Designing a minibinder against a Hungatella TetR family regulator

The target is a TetR family transcriptional regulator from Hungatella: MPTERFNKLPEEKKKAIRDAAMEECIRVPFEKVSINKIIQNAGISRGSFYTYFEDKRDVVRYIFSDTADKLKDFWTTSVVSNGGDLWSASEELLDQAITFAQKGKTFQMLQSFVLYQDFDKLFSEVHGGNHMGEKKGNEILAALYEVTDRANFQKTDMKSFTLLVSMIMACVMESIGWYNRHMESEENIKKIFREKLEILQHGICKQ

The starting binder has 75 residues: SSSSLSLFFRWFLRMILDAAEAIVESAKKDDGDEELKRLVKKAKKRLDRFADAFFDELGDEDGKKSFKKQLDEIF

Backbone model:
């Protein structure tokens, strides 16, 4: 994970480092990822890099952790902006996820990892400890639970809420999969997603 | 619990499957690219090993079987 010194950087500098790392991870197999290329493209010194990250694997952990943080922040902000309305916020989440897929390089980086890497080896080294994925999932759930208006829900316990959020995310991920594989029009993807949300809403809300 | 994947891991595993499917589709469209076909076959083997490592660590045999079934359908 990145250091506090990295976390205190201006957002534009963090973005430059993230983008340079992603470009390098797209360019070559991870074994051949060059810290020199990353620092050159990010406009930082080698010494500064090691004040931010332990090694290049730590940069990959950061990219995934940062993506999870951005998802949490967007979804929770959308719920608050919609007065606690999880349903409207979840439609906005899909819109944002499609926009990110259009402009972001995360999917390209993952394709490169799948195609060229000893992915099992890389993941086991990143997976060691396994706390990041569970921690990030729990943070998203807790944040959404705090800001979601549950007054009209039949069940308001955390277990029921976790199941609901998991189902919404599954629908988002399915929709993004269709988008990335060019299987459906963007308009139809959003229409089907809305119909699925209506089914879930009928299942959790008071009649 | 070990039978329920975290939200982050469900997102990650789905993205892996989508990436695999995109690569397989590319190899089918570019049927003259023997290097790409070779890489795709190797990718399946690596993803099978990934599934072993990942789901065995979690103790999730049902998750492993489901993920590997989806890999077989893709490849």
């Amino acid at each position: 994970m990145p250091t506090e010194r990295f976390n205190k950087l201006p957002e534009e500098k963090k973005k430059a480092i993230r983008d340079a790392a992603m470009e390098e991870c797209i360019r070559v197999p991870f074994e051949k990822v060059s810290i020199n290329k990353i620092i050159q493209n990010a406009g930082i010194s080698r010494g500064s890099f090691y004040t931010y990250f332990e090694d290049k694997r730590d940069v990959v952990r950061y990219i995934f952790s940062d993506t999870a943080d951005k998802l949490k922040d967007f979804w929770t902000t959308s719920v608050v902006s919609n007065g606690g309305d999880l349903w409207s916020a979840s439609e906005e989440l899909l819109d944002q996820a499609i926009t990110f897929a259009q402009k972001g390089k995360t999917f390209q980086m993952l394709q490169s990892f799948v195609l060229y890497q000893d992915f099992d080896k890389l993941f086991s080294e990143v997976h060691g400890g396994n706390h990041m994925g569970e921690k990030k999932g729990n943070e998203i759930l807790a944040a959404l639970y705090e800001v979601t208006d549950r007054a009209n829900f039949q069940k308001t316990d955390m277990k029921s809420f976790t199941l609901l959020v998991s189902m919404i995310m599954a629908c988002v991920m399915e929709s993004i999969g269709w988008y990335n594989r060019h299987m459906e029009s963007e308009e139809n993807i959003k229409k089907i997603f809305r119909e699925k949300l209506e089914i879930l809403q009928h299942g959790i809300c008071k009649q | 619990s070990s039978s329920s994947l975290s939200l982050f891991f469900r997102w990650f595993l789905r993205m892996i499957l989508d990436a695999a499917e995109a690569i397989v589709e590319s190899a089918k469209k570019d049927d003259g690219d023997e290097e790409l076909k070779r890489l795709v076959k190797k990718a399946k083997k690596r993803l099978d090993r990934f599934a072993d490592a990942f789901f065995d660590e979690l103790g999730d045999e049902d998750g492993k079987k489901s993920f590997k079934k989806q890999l077989d359908e893709i490849f």

The site is mostly helical and rich in nonpolar side chains. The binder's first helix runs past target residues Met169, Met173, Phe123 and Phe107, while its second lies along the target from Val114 to Phe123, including a short loop at Gln117 and Asp118. Nothing here is measured: all structures and outcomes are computed predictions. Each variant is made from, and compared with, the best design so far, called the incumbent.

It would seem that Leu7Ala/Ile16Met/Ala19Lys/Arg46Glu leaves predicted affinity far lower. In the starting design, Leu7 touches the target's Ile140, Val165 and Met169, and Arg46 hydrogen bonds to its backbone at Leu115 and Gln117. Alanine has less reach and glutamate cannot donate those bonds, but without a reliable model of the variant, neither can be singled out.

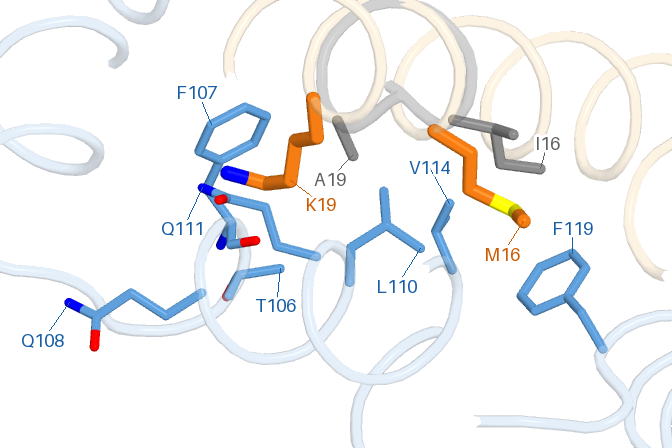
Ala19Lys and Ile16Met overlaid on the earlier pose, with old side chains gray, new ones orange, and target residues including Phe107, Gln111 and Phe119 blue. Here and below, any dashes link polar atoms that lie close in one sampled model; the discussion ignores those that don't recur across predictions.

Were the binder to take on Trp11Val, the expected result would be a large loss of binding. Trp11 rests against target Met173, and with valine the binder has no convincing placement. A small, branched side chain probably cannot replace the broad ring in this design.

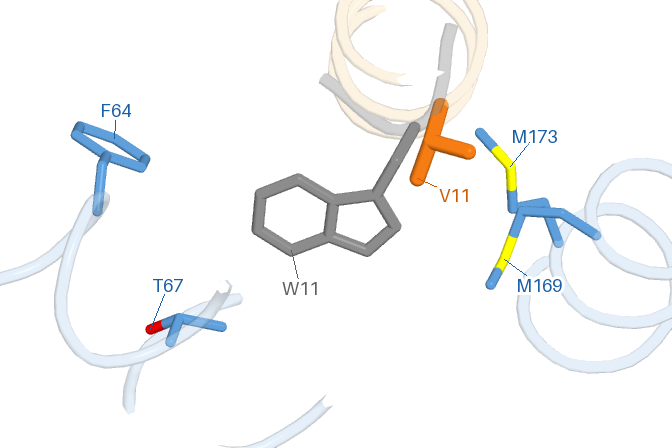
Trp11Val overlaid on the earlier pose, near target Met169 and Met173.

The likely effect of Phe9Trp/Met15Arg/Leu36Lys is that predicted binding gets much weaker. The incumbent's Met15 meets target Phe107 and Leu110, and its Leu36 meets target Leu115, so two greasy contacts receive charges. Tryptophan may also crowd target Phe123 and His127, though the new arrangement is too uncertain to tell.

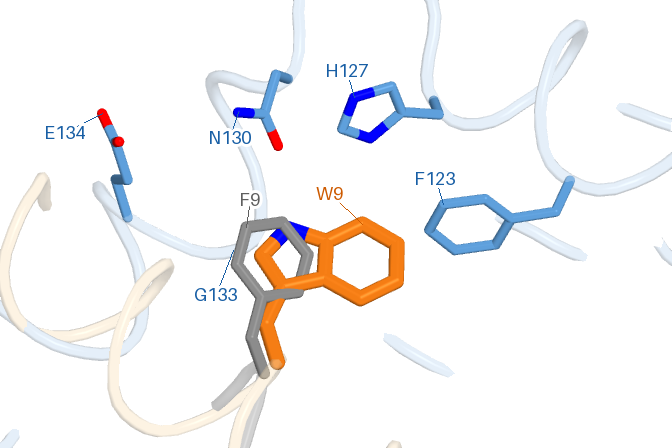
Phe9Trp overlaid on the earlier pose, near target Phe123, His127 and Gly133.

When Asp18Leu is modeled, the complex is stabilized. Aspartate touches only target Phe107, whereas leucine also reaches Met173 and Ile176. Taking a charge off this nonpolar patch plausibly helps, and the binder's Met15 gains a contact with target Phe100. This variant becomes the incumbent.

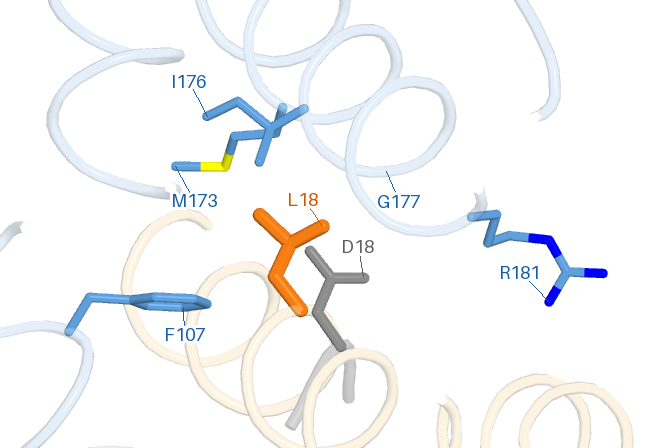
Asp18Leu beside target Phe107, Met173 and Ile176.

Leu7Gln/Ala19Leu/Arg46His/Phe50Tyr appears to leave computed affinity far lower. No trustworthy structure emerges, but the old contacts suggest several costs. Glutamine brings polarity to target Leu141, leucine adds bulk against Phe107, Leu110 and Gln111, and histidine may fall short of the target backbone that Arg46 reaches.

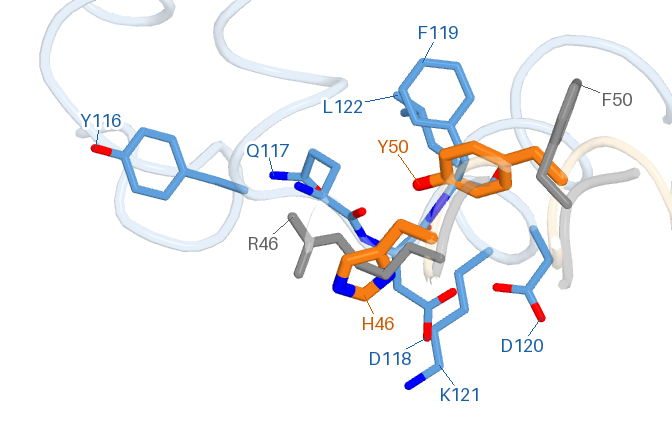
Arg46His and Phe50Tyr overlaid on the earlier pose, near target Gln117, Asp118 and Phe119.

If the binder took on Trp11Phe/Glu21Lys/Ile23Ala, the prediction would be a severe loss of binding. Trp11 now sits among target Leu71, Ile140, Val165, Met169 and Met173, and Glu21 forms a salt bridge with target Arg181. The variant cannot be placed reliably, but it shrinks two nonpolar side chains and could turn that attraction into repulsion.

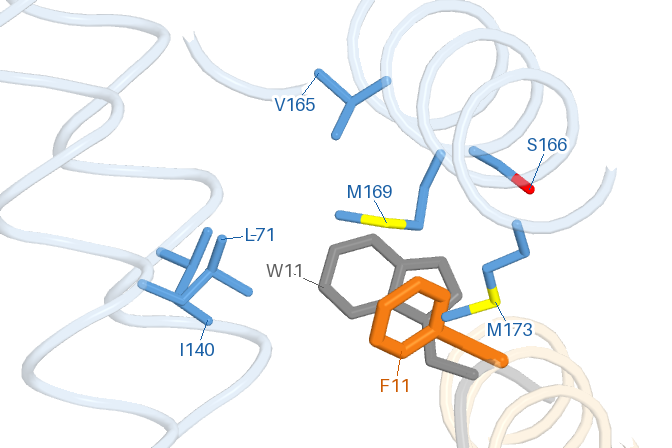
Trp11Phe overlaid on the earlier pose, near target Leu71, Val165 and Met169.

The expected effect of Trp11Phe/Ala19Lys/Lys29Asn is much weaker binding. Lys29 only grazes target His182, so suspicion falls on the smaller ring at binder position 11 and the long, charged side chain at 19. The new contacts are too uncertain to separate them.

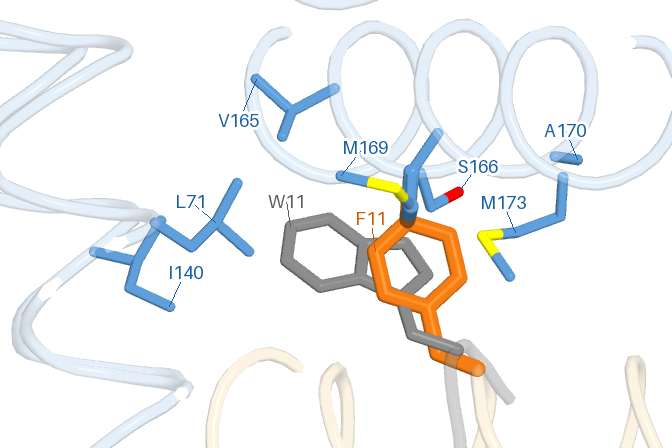
Trp11Phe with target Leu71, Ile140, Met169 and Met173.

When Phe8Tyr/Ile23Val/Leu39Trp is modeled, the complex becomes more stable. Phe8 lies against target Gly133 and Gly137; tyrosine contacts Ala68, Met132, Gly133 and Lys136 and hydrogen bonds to His127. Val23 keeps target Gln111 and Leu115 but gives up Val114, while Trp39 has the same partners as leucine. The hydrogen bond is an appealing explanation, though this variant does not isolate it. All three mutations carry forward.

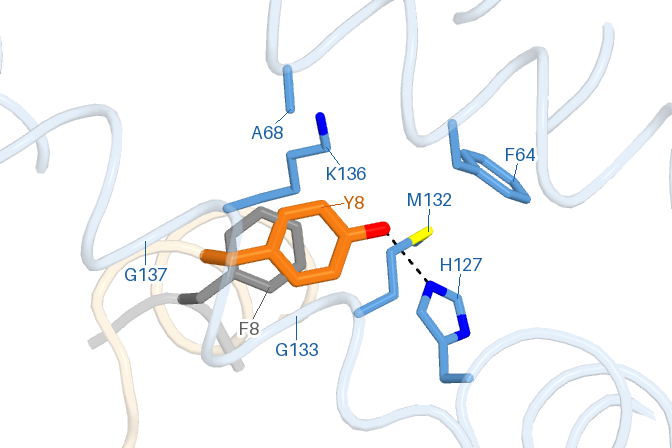
Phe8Tyr among target Ala68, His127, Met132 and Gly133.

It would seem that Arg14Val/Ala19Lys/Ala22Met/Arg46Asn leaves predicted affinity sharply lower. Both binder alanines face target Phe107 and Gln111, where longer side chains may not fit, and asparagine cannot keep Arg46's salt bridge to target Asp118. There is no dependable structure to check these ideas against.

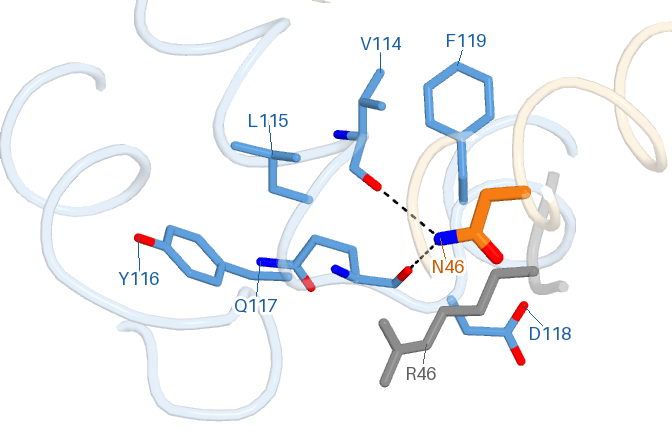
Arg46Asn beside target Leu115, Gln117 and Asp118.

Were the binder to adopt Leu7Thr/Ala19Asn/Ala20Phe, computed binding would fall steeply. Threonine may underfill Leu7's place by target Ile140, Leu141 and Val165, while the other mutations enlarge alanines near target Leu110 and Val114. Where this variant would sit is unresolved.

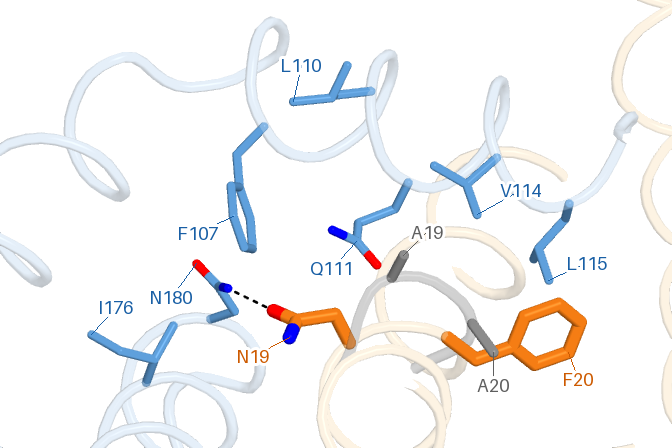
Ala19Asn and Ala20Phe near target Leu110, Gln111 and Val114.

The likely effect of Tyr8Phe is that modeled binding gets weaker. Removing just the hydroxyl costs the hydrogen bond to target His127 and the contact with Met132, and the binder's Leu7 loses target Ile140 and Val165. This reversal supports a real contribution from Tyr8 to the earlier gain, and tyrosine stays.

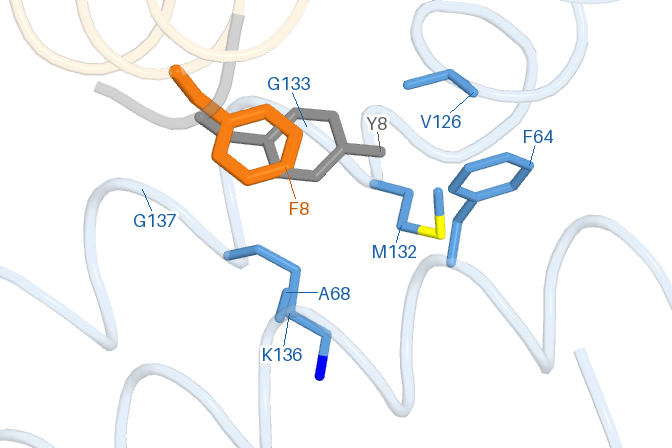
Tyr8Phe among target Ala68, Gly133, Lys136 and Gly137.

When Ser6Thr/Ala19Phe/Glu21Tyr is modeled, the complex is strongly destabilized, with no clear binding arrangement. Tyrosine removes the charge that pairs with target Arg181, and phenylalanine needs far more room than Ala19 occupies against target Phe107, Leu110 and Gln111. Either could be responsible.

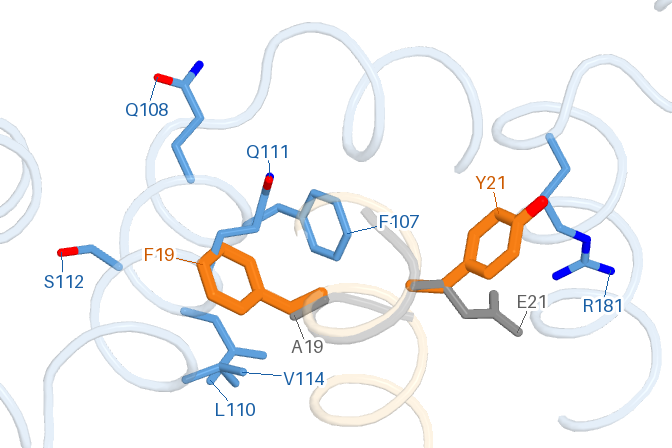
Ala19Phe and Glu21Tyr overlaid on the earlier pose, near target Phe107, Gln111 and Arg181.

Phe12Leu/Met15Leu/Ser26Arg/Trp39Leu appears to leave predicted affinity higher. Leu12 keeps target Phe64, Phe123 and His127 but releases Leu110 and Phe119. The binder's Leu15 and Ile16 both pick up Leu110, and Ile16 also gains Phe123, suggesting that these neighbors fit better together. Arg26 only brushes the target, and Leu39 retains target Leu115 and Tyr116. The credit cannot be divided, and all four enter the incumbent.

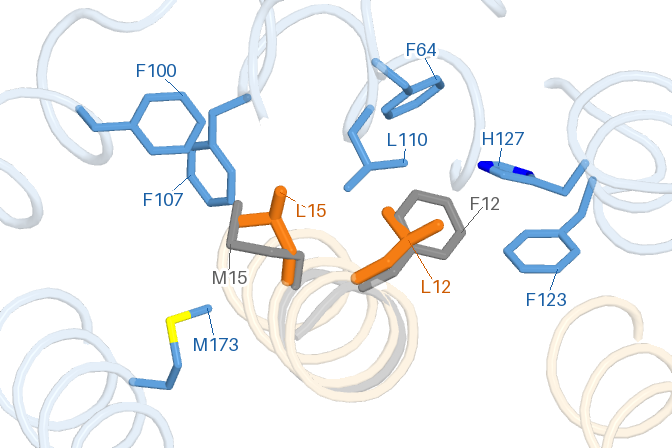
Phe12Leu and Met15Leu with target Phe64, Phe107, Leu110 and Phe123.

Were the binder to take on Ala43Ser, the expected result would be essentially no change in binding. Both side chains touch target Val114, and the hydroxyl finds no new partner there. The incumbent keeps alanine.

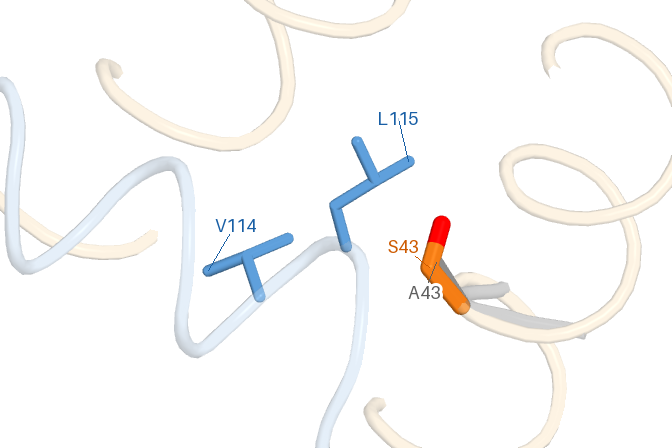
Ala43Ser beside target Val114 and Leu115.

The likely effect of Leu18Ser is that predicted binding gets neither stronger nor weaker. Serine holds on to target Phe107 but loses Ile176, and the binder's Leu39 slips off target Leu115. The earlier benefit of Asp18Leu may therefore owe more to removing a charge than to adding surface, although the surrounding binder has since changed. Leucine is retained.

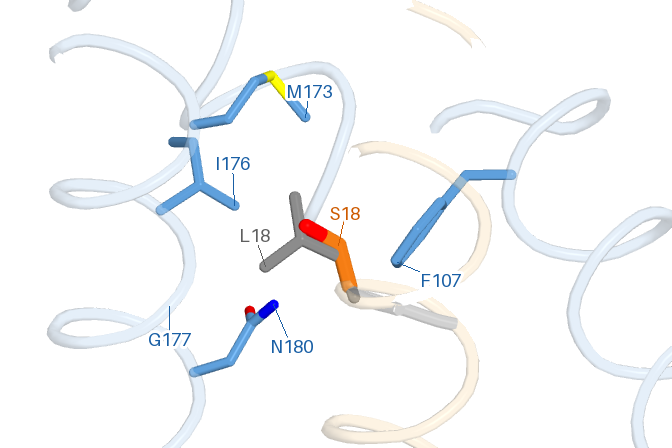
Leu18Ser beside target Phe107, Met173 and Ile176.

When Arg14Val/Leu18Val/Leu39Asn is modeled, the complex is destabilized. Val14 keeps target Met173 but loses Ala170, Asn39 keeps target Tyr116 but loses Leu115, and Val18 preserves leucine's partners. Reduced packing from the shorter side chains is a reasonable explanation.

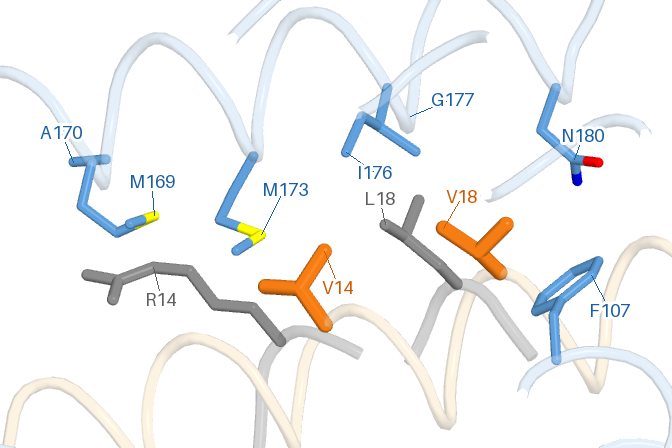
Leu18Val and Arg14Val with target Phe107, Ala170, Met173 and Ile176.

It would seem that Phe9Asp/Trp11Ile/Leu12Phe/Leu39Asn leaves computed affinity about where it was. Asp9 abandons target Phe123 and His127, and Ile11 keeps target Met169 and Met173 but loses Thr67 and Leu71. Phe12 regains target Leu110 and Phe119, which may compensate, and Asn39 keeps both of leucine's partners. The contacts do not fully explain why so much lost packing is tolerated. The incumbent stands.

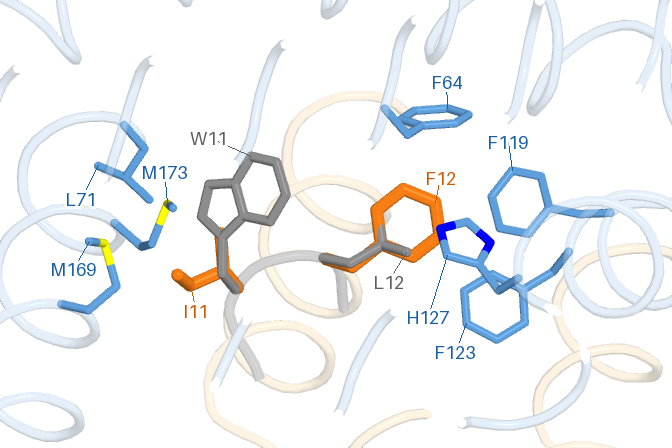
Leu12Phe and Trp11Ile with target Phe64, Phe119, Phe123 and Met173.

The best design overall carries Phe8Tyr/Phe12Leu/Met15Leu/Asp18Leu/Ile23Val/Ser26Arg and is predicted to bind far better than the start: SSSSLSLYFRWLLRLILLAAEAVVERAKKDDGDEELKRLVKKAKKRLDRFADAFFDELGDEDGKKSFKKQLDEIF

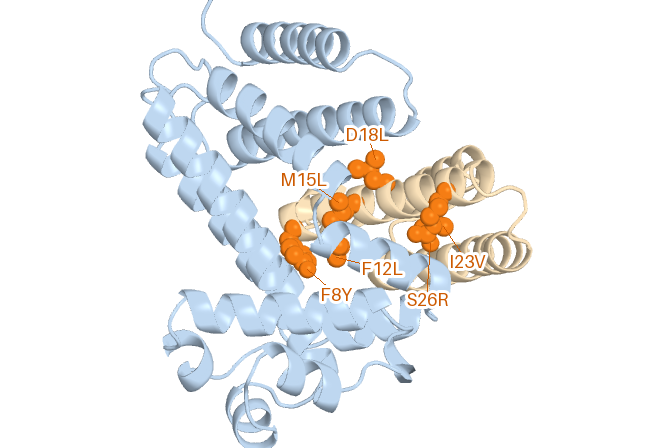
The final complex, with the target pale blue, the binder pale orange, and side chains that differ from the start as orange spheres.

Against this target, the predictions favor a largely nonpolar face on the binder's first helix. Leu7 and Trp11 cover the target around Ile140, Val165 and Met169, while Leu12, Leu15 and Ile16 share the surface formed by target Phe64, Phe107, Leu110 and Phe123. Position 8 prefers tyrosine to phenylalanine, probably for its bond to target His127. Position 18 does well uncharged, with either leucine or serine. Tryptophan is the safest choice at 11: valine is very costly in the starting design, although isoleucine is tolerated in one later combination.

The favored designs also keep Glu21 opposite target Arg181, Arg14 against target Ala170 and Met173, and Arg46 at the target's loop, with binder Phe50 and Phe54 on target Phe123. The predictions argue against reversing those charges, adding charge at binder positions 15 and 36, or enlarging Ala19. Every variant with a larger residue at 19 fares far worse, which suggests little room beside target Leu110 and Gln111. These last cautions all come from combined mutations, so they are less certain than the lessons at positions 8 and 18.